# Working through a nanobody interface with an EH domain-containing protein

The starting design is a 119-residue nanobody whose three binding loops, the CDRs, lie against helices and a strand of an EH domain-containing protein from Agrilactobacillus. Nothing was measured experimentally: all structures and binding outcomes here are computational predictions.

Target sequence: MELKQVLKIPATFFYSMIINPVLYDASRYTGHRVRVDQLQGMQYTRKTSENNDDKITITKVIPNRNYTYTSEIGSAKTAVSYVLKPIDAESFQLIYSEKTAATSLWDRSKEKVRQFMSDNLRKRNLRRIWNQIEESY

Starting nanobody: QVQLVESGGGLVQAGGSLRLSCGASGTTQVIVLMGWYRQASGKQRELVASILLDGITKYADSVKGRFTISRDNAKNTVYLQMNSLKPEDTAVYYCKASPLGSSGFDLYWGQGTQVTVSS

Numbering is sequential along each chain, not by an antibody scheme. CDR1 and CDR2 rest on the target helix bearing M17, P21 and Y24, while CDR2's K58 reaches target E135 and S136. CDR3 spans from target R46, on the strand, to the helix bearing R122 and Q132. Every swap is in the nanobody and is compared with the best design so far.

## CDR2 and the middle of CDR3

What is S103D in CDR3 predicted to do to target engagement? Probably little, and it is not kept. The backbone at S103 hydrogen-bonds to target Y96 and R122. With aspartate, the pose shifts and the residue only grazes target S49 and R122, so its charge finds no firm partner.

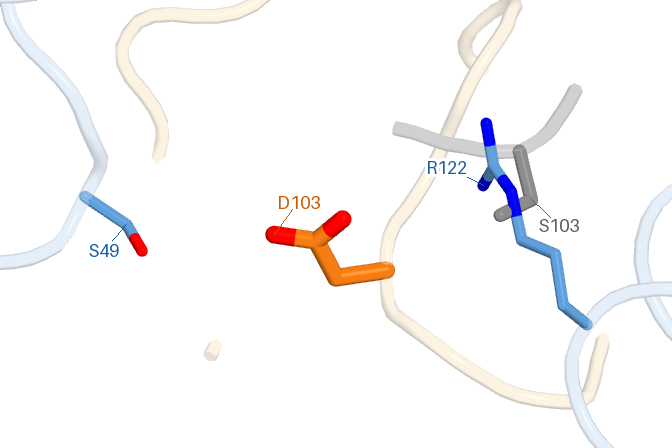
S103D near target S49 and R122, with the old binder overlaid on the new pose, the old side chain gray, the new one orange and target residues blue. Dashes in these pictures mark polar contacts in a single prediction; a bond that most other predictions lack is treated as absent in the text.

In the model, do L52T and D54N in CDR2, with S102R in CDR3, tighten or loosen the complex? They tighten it, and all three are kept. T52 retains target M17 but gives up F13, and N54 rests against target N20 instead of hydrogen-bonding to it. Where S102 made only glancing contact, the longer arginine packs against target I73 and hydrogen-bonds to T78 and, through its backbone, Y69. That reach may help, though no swap is isolated.

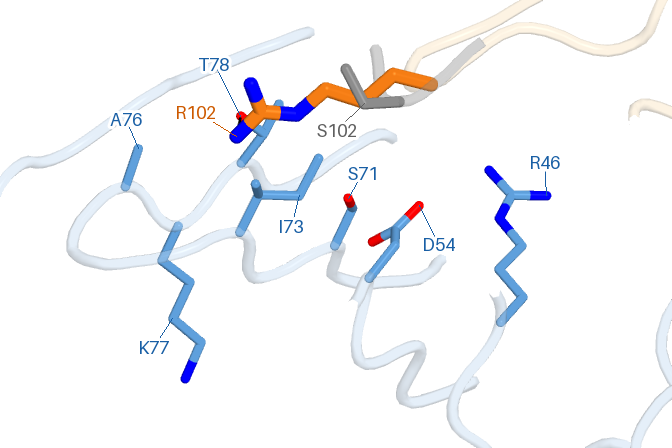
S102R among target R46, D54, S71, I73 and T78.

How does K58S in CDR2 change binding? It erodes predicted binding and is dropped. Lysine hydrogen-bonds to the backbone of target E135 and Y137 and lies along E135 to Y137. Serine keeps the E135 bond and S136 contact but seems too short to reach Y137.

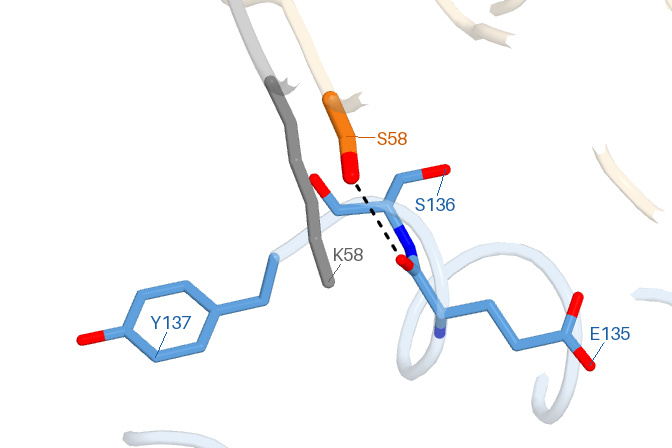
K58S beside target E135, S136 and Y137.

What does the model predict for S103D on this newer background? Probably stronger engagement, so it is kept. Serine's backbone bond to target Y96 gives way to aspartate packing against target T48 and hydrogen-bonding to the S49 backbone. The changes already made, perhaps neighbouring R102, appear to position it differently from the first round.

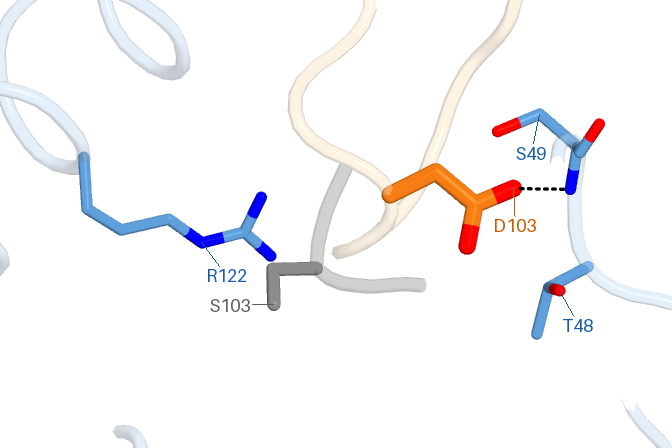
S103D near target T48, S49 and R122, with the old binder overlaid on the new pose.

## The loops along the target helices

Do L33I in CDR1, with T52L and I56L in CDR2, tighten or loosen the modelled complex? They loosen it and are discarded. Position 33 moves from target M17 and S136 to I129 and Q132. L52 adds target S136, and L56 adds S136 and Y137. Meanwhile nanobody K58 loses its hold on target S136 and the E135 backbone, despite gaining a salt bridge to E135, so the leucines may be displacing it.

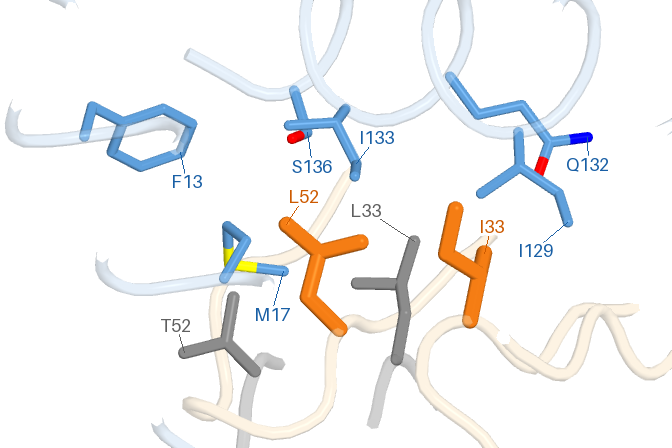
L33I and T52L among target F13, M17, I129, Q132 and S136.

How do K58L in CDR2 and L100I and L107F in CDR3 affect binding? Predicted binding drops sharply, with no reliable pose, and none is kept. The original residues hold target E135 and S136, I129 and I133, and Q132, respectively. Leucine cannot supply lysine's side-chain hydrogen bond, but any of the swaps could be responsible.

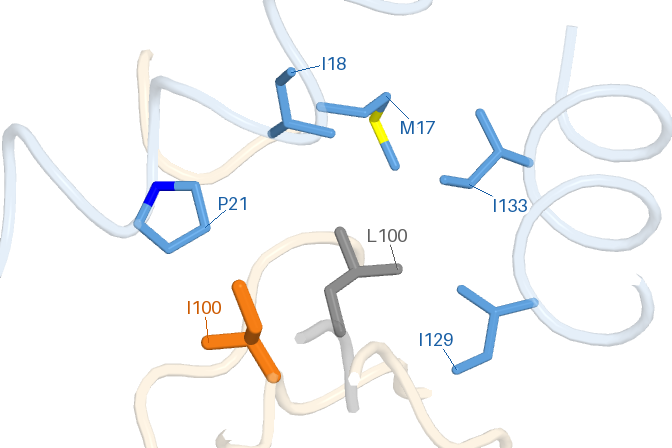
L100I among target M17, I18, P21, I129 and I133.

What should Q29E in CDR1 and G104A in CDR3 do to engagement? The model expects much stronger engagement, and both are kept. Position 29 only brushes the target either way, while the backbone bond at 104 moves from target N125 to R122. Nanobody T27 and T28 gain hydrogen bonds around target K47 and S49. Alanine may stiffen CDR3 and glutamate may suit the basic surroundings, but their shares are unknown.

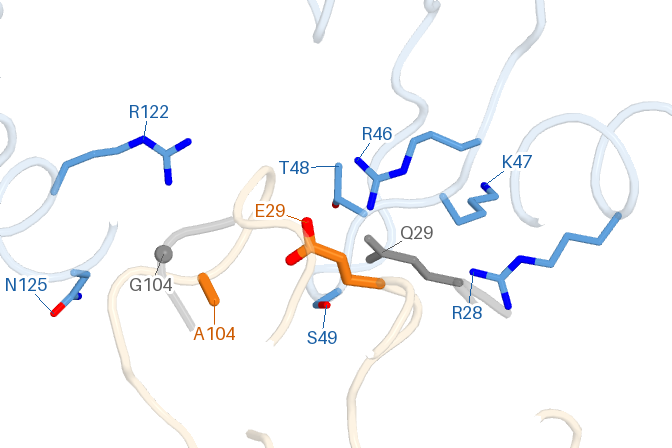
Q29E and G104A with target R28, R46, K47, S49, R122 and N125.

Is the modelled complex tighter or looser with G26L in CDR1 and N54F in CDR2? Much looser, so both go. Position 26 still just skims target S49, and F54 adds target S16 to the N20 contact. However, nanobody T27 and T28 lose bonds to S49, perhaps because CDR1 needs glycine's flexibility.

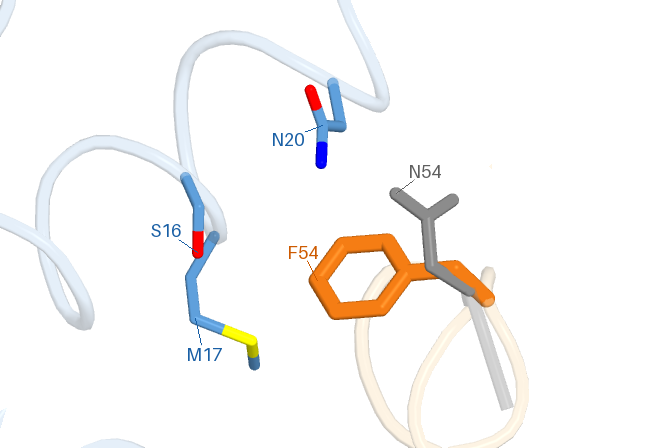
N54F beside target S16, M17 and N20.

How does I56L alone change binding? It greatly erodes predicted binding and is dropped. Isoleucine has no steady contact here, whereas leucine packs against target F13. In CDR3, P99, L100 and G101 lose contacts with target I129, P21 and R122, respectively, suggesting that the new contact comes at the expense of the wider fit.

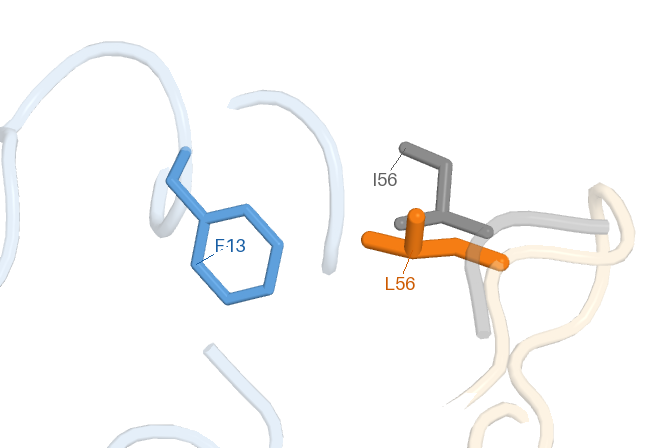
I56L beside target F13.

What is the predicted consequence of V32G in CDR1? Probably stronger engagement, and it is kept. Valine packs against target M17 and P21, which glycine hardly touches. Nanobody T28 gains contacts with target R46 and K47 while losing bonds to S49. Removing the side chain may let the loop settle better, although it brings nanobody E29 near the like-charged target D25.

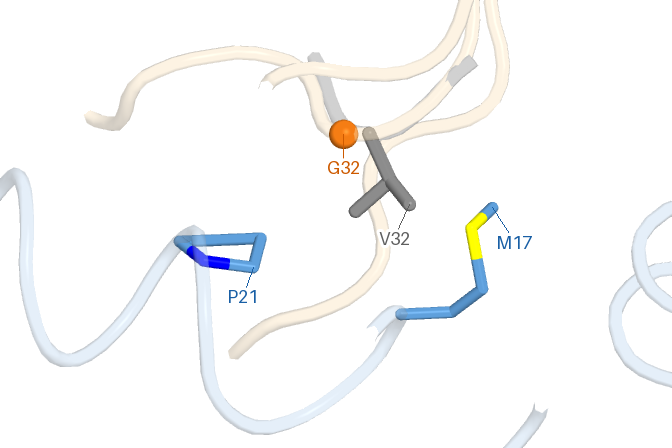
V32G beside target M17 and P21.

## The charged surfaces and the flanks of the site

Do T28E and G32S in CDR1, with D103N in CDR3, tighten or loosen the computed complex? They loosen it greatly and are discarded. E28 lacks threonine's hydrogen bonds to target R46 and the K47 backbone, and neutral N103 loses the salt bridge that aspartate now makes with R46. S32 gains a bond to the target M17 backbone, which plausibly cannot offset the loss of these anchors.

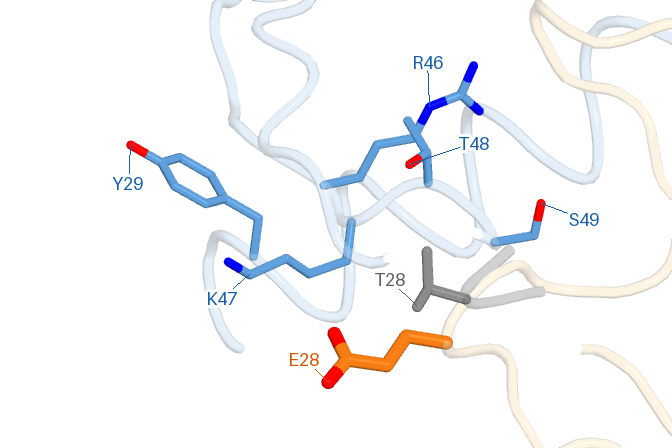
T28E beside target Y29, R46, K47, T48 and S49.

How does L107I in CDR3 affect binding? It leaves predicted binding about as is, and leucine stays. Both side chains pack against target R128, I129 and Q132, so this patch seems to accept either branching pattern.

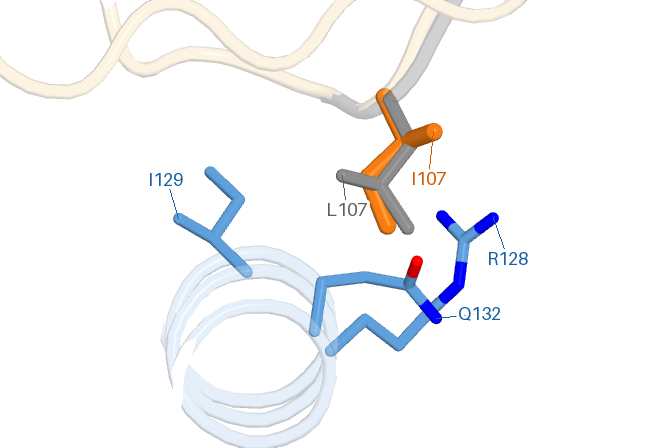
L107I against target R128, I129 and Q132.

What do P99I and F105L in CDR3 mean for engagement? It is predicted to be much weaker, and neither is kept. Position 99 loses its light touch on target I129, while 105 exchanges a backbone bond to target N125 for packing against L126. CDR1 also loses bonds to target R46 and D25. Proline's rigidity or the aromatic ring may help set the pose.

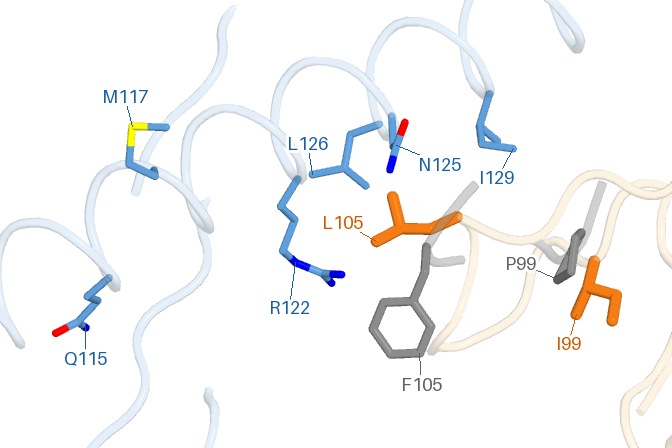
P99I and F105L near target R122, N125, L126 and I129.

Does pairing F105L with D106E in CDR3 tighten or loosen the modelled complex? It loosens it greatly, and both are dropped. The backbone bond from 105 to target N125 disappears, as does the salt bridge from D106 to target R128. Glutamate keeps the charge, but its extra length may misplace it.

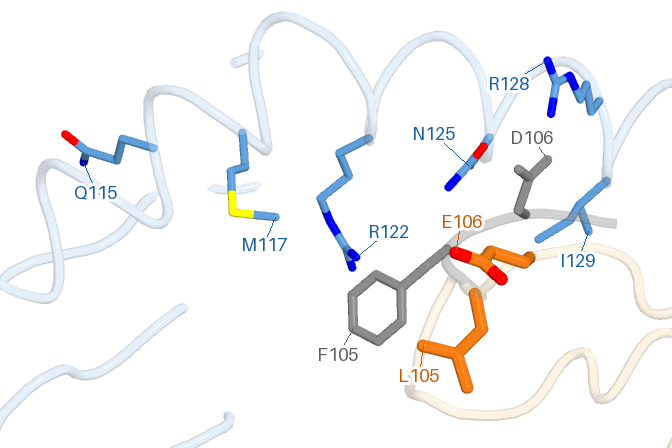
F105L and D106E near target R122, N125, R128 and I129.

How does K58H in CDR2 change binding? Predicted binding falls steeply, leaving no trustworthy pose, so lysine stays. A short, rigid, mostly neutral histidine presumably cannot copy lysine's bonds to the backbone of target E135 and Y137.

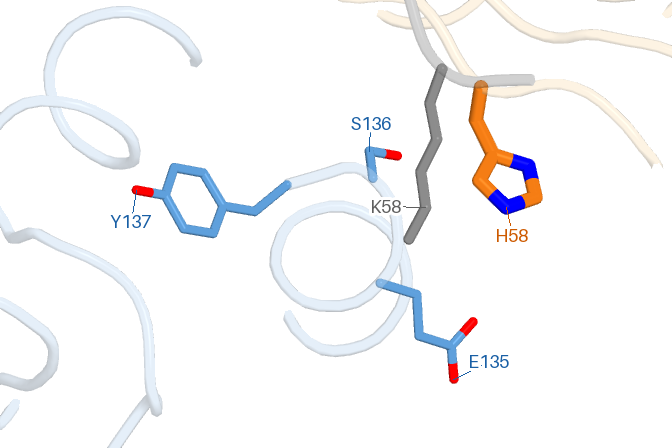
K58H beside target E135, S136 and Y137.

What happens to engagement with L33I in CDR1 and F105L and L107S in CDR3? It is expected to weaken, and none is kept. I33 retains target M17 but loses Q132 and S136, and the backbone bond at 105 moves from target N125 to R128. S107 hydrogen-bonds to target Q132 in place of leucine's broad packing. Reduced nonpolar coverage of this helix is a plausible cause.

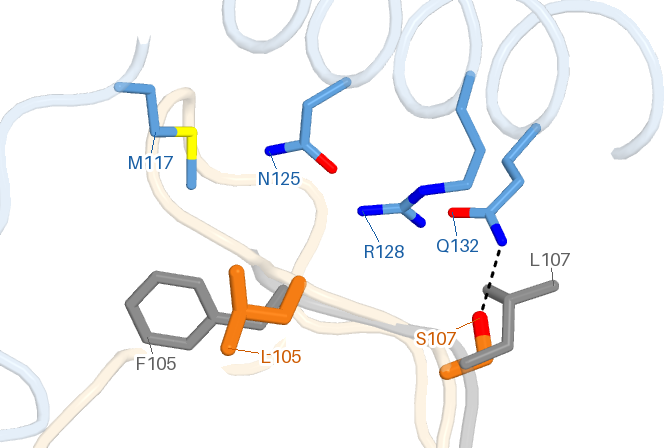
F105L and L107S near target M117, N125, R128 and Q132, with the old binder overlaid on the new pose.

Do A104G and L107S in CDR3 tighten or loosen the modelled complex? They loosen it greatly and are discarded. G104 loses the backbone bond to target R122, and S107 merely grazes target Q132 where leucine covered R128, I129 and Q132. A floppier loop with less packing could explain this.

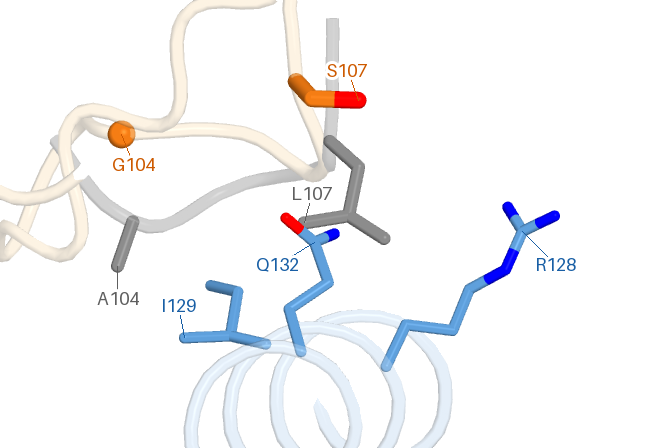
L107S and A104G near target R128, I129 and Q132.

How does N54S in CDR2 change binding? Predicted binding hardly moves, and asparagine stays. Both small polar residues only brush target N20, so little seems at stake.

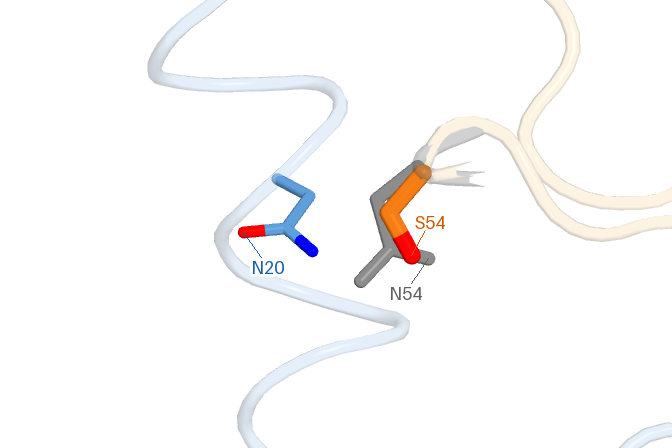
N54S beside target N20.

## What this target wants from a binder

The best design overall carries Q29E, V32G, L52T, D54N, S102R, S103D and G104A. Its interface is confidently modelled, and it is predicted to bind far better than the start.

Final nanobody: QVQLVESGGGLVQAGGSLRLSCGASGTTEVIGLMGWYRQASGKQRELVASITLNGITKYADSVKGRFTISRDNAKNTVYLQMNSLKPEDTAVYYCKASPLGRDAFDLYWGQGTQVTVSS

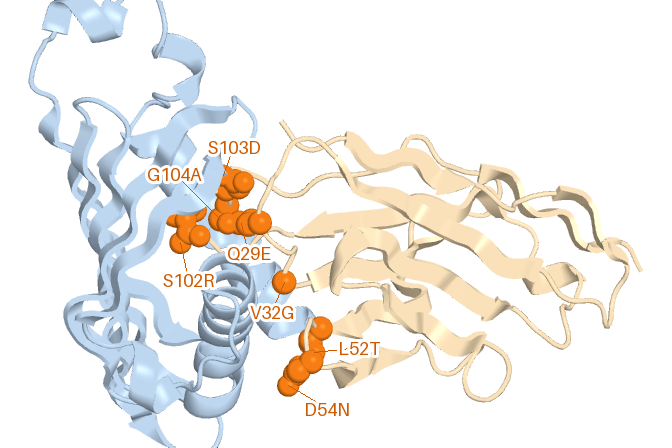
The whole final complex, with the target pale blue, the binder pale orange and side chains that differ from the start as orange spheres.

The predictions most clearly favor a long, positive lysine at nanobody position 58, reaching the backbone of target E135 and Y137. They also favor glycine over valine at 32, isoleucine over leucine at 56, and aspartate at 103, which in the final design pairs with target R46.

Grouped swaps give more tentative support to hydrogen-bonding T28 beside target R46 and K47, R102 paired with target D54, and short, acidic D106 paired with target R128. The same caution applies to keeping E29, P99, A104 and F105, which may shape the loops. Nonpolar L33, L53 and L100 cover the target helices, and position 107 accepts leucine or isoleucine. Position 54 tolerates either asparagine or serine.

The predictions argue against shortening or neutralizing K58, putting serine at 107, and adding hydrophobic contacts in CDR2 that disturb the anchors elsewhere.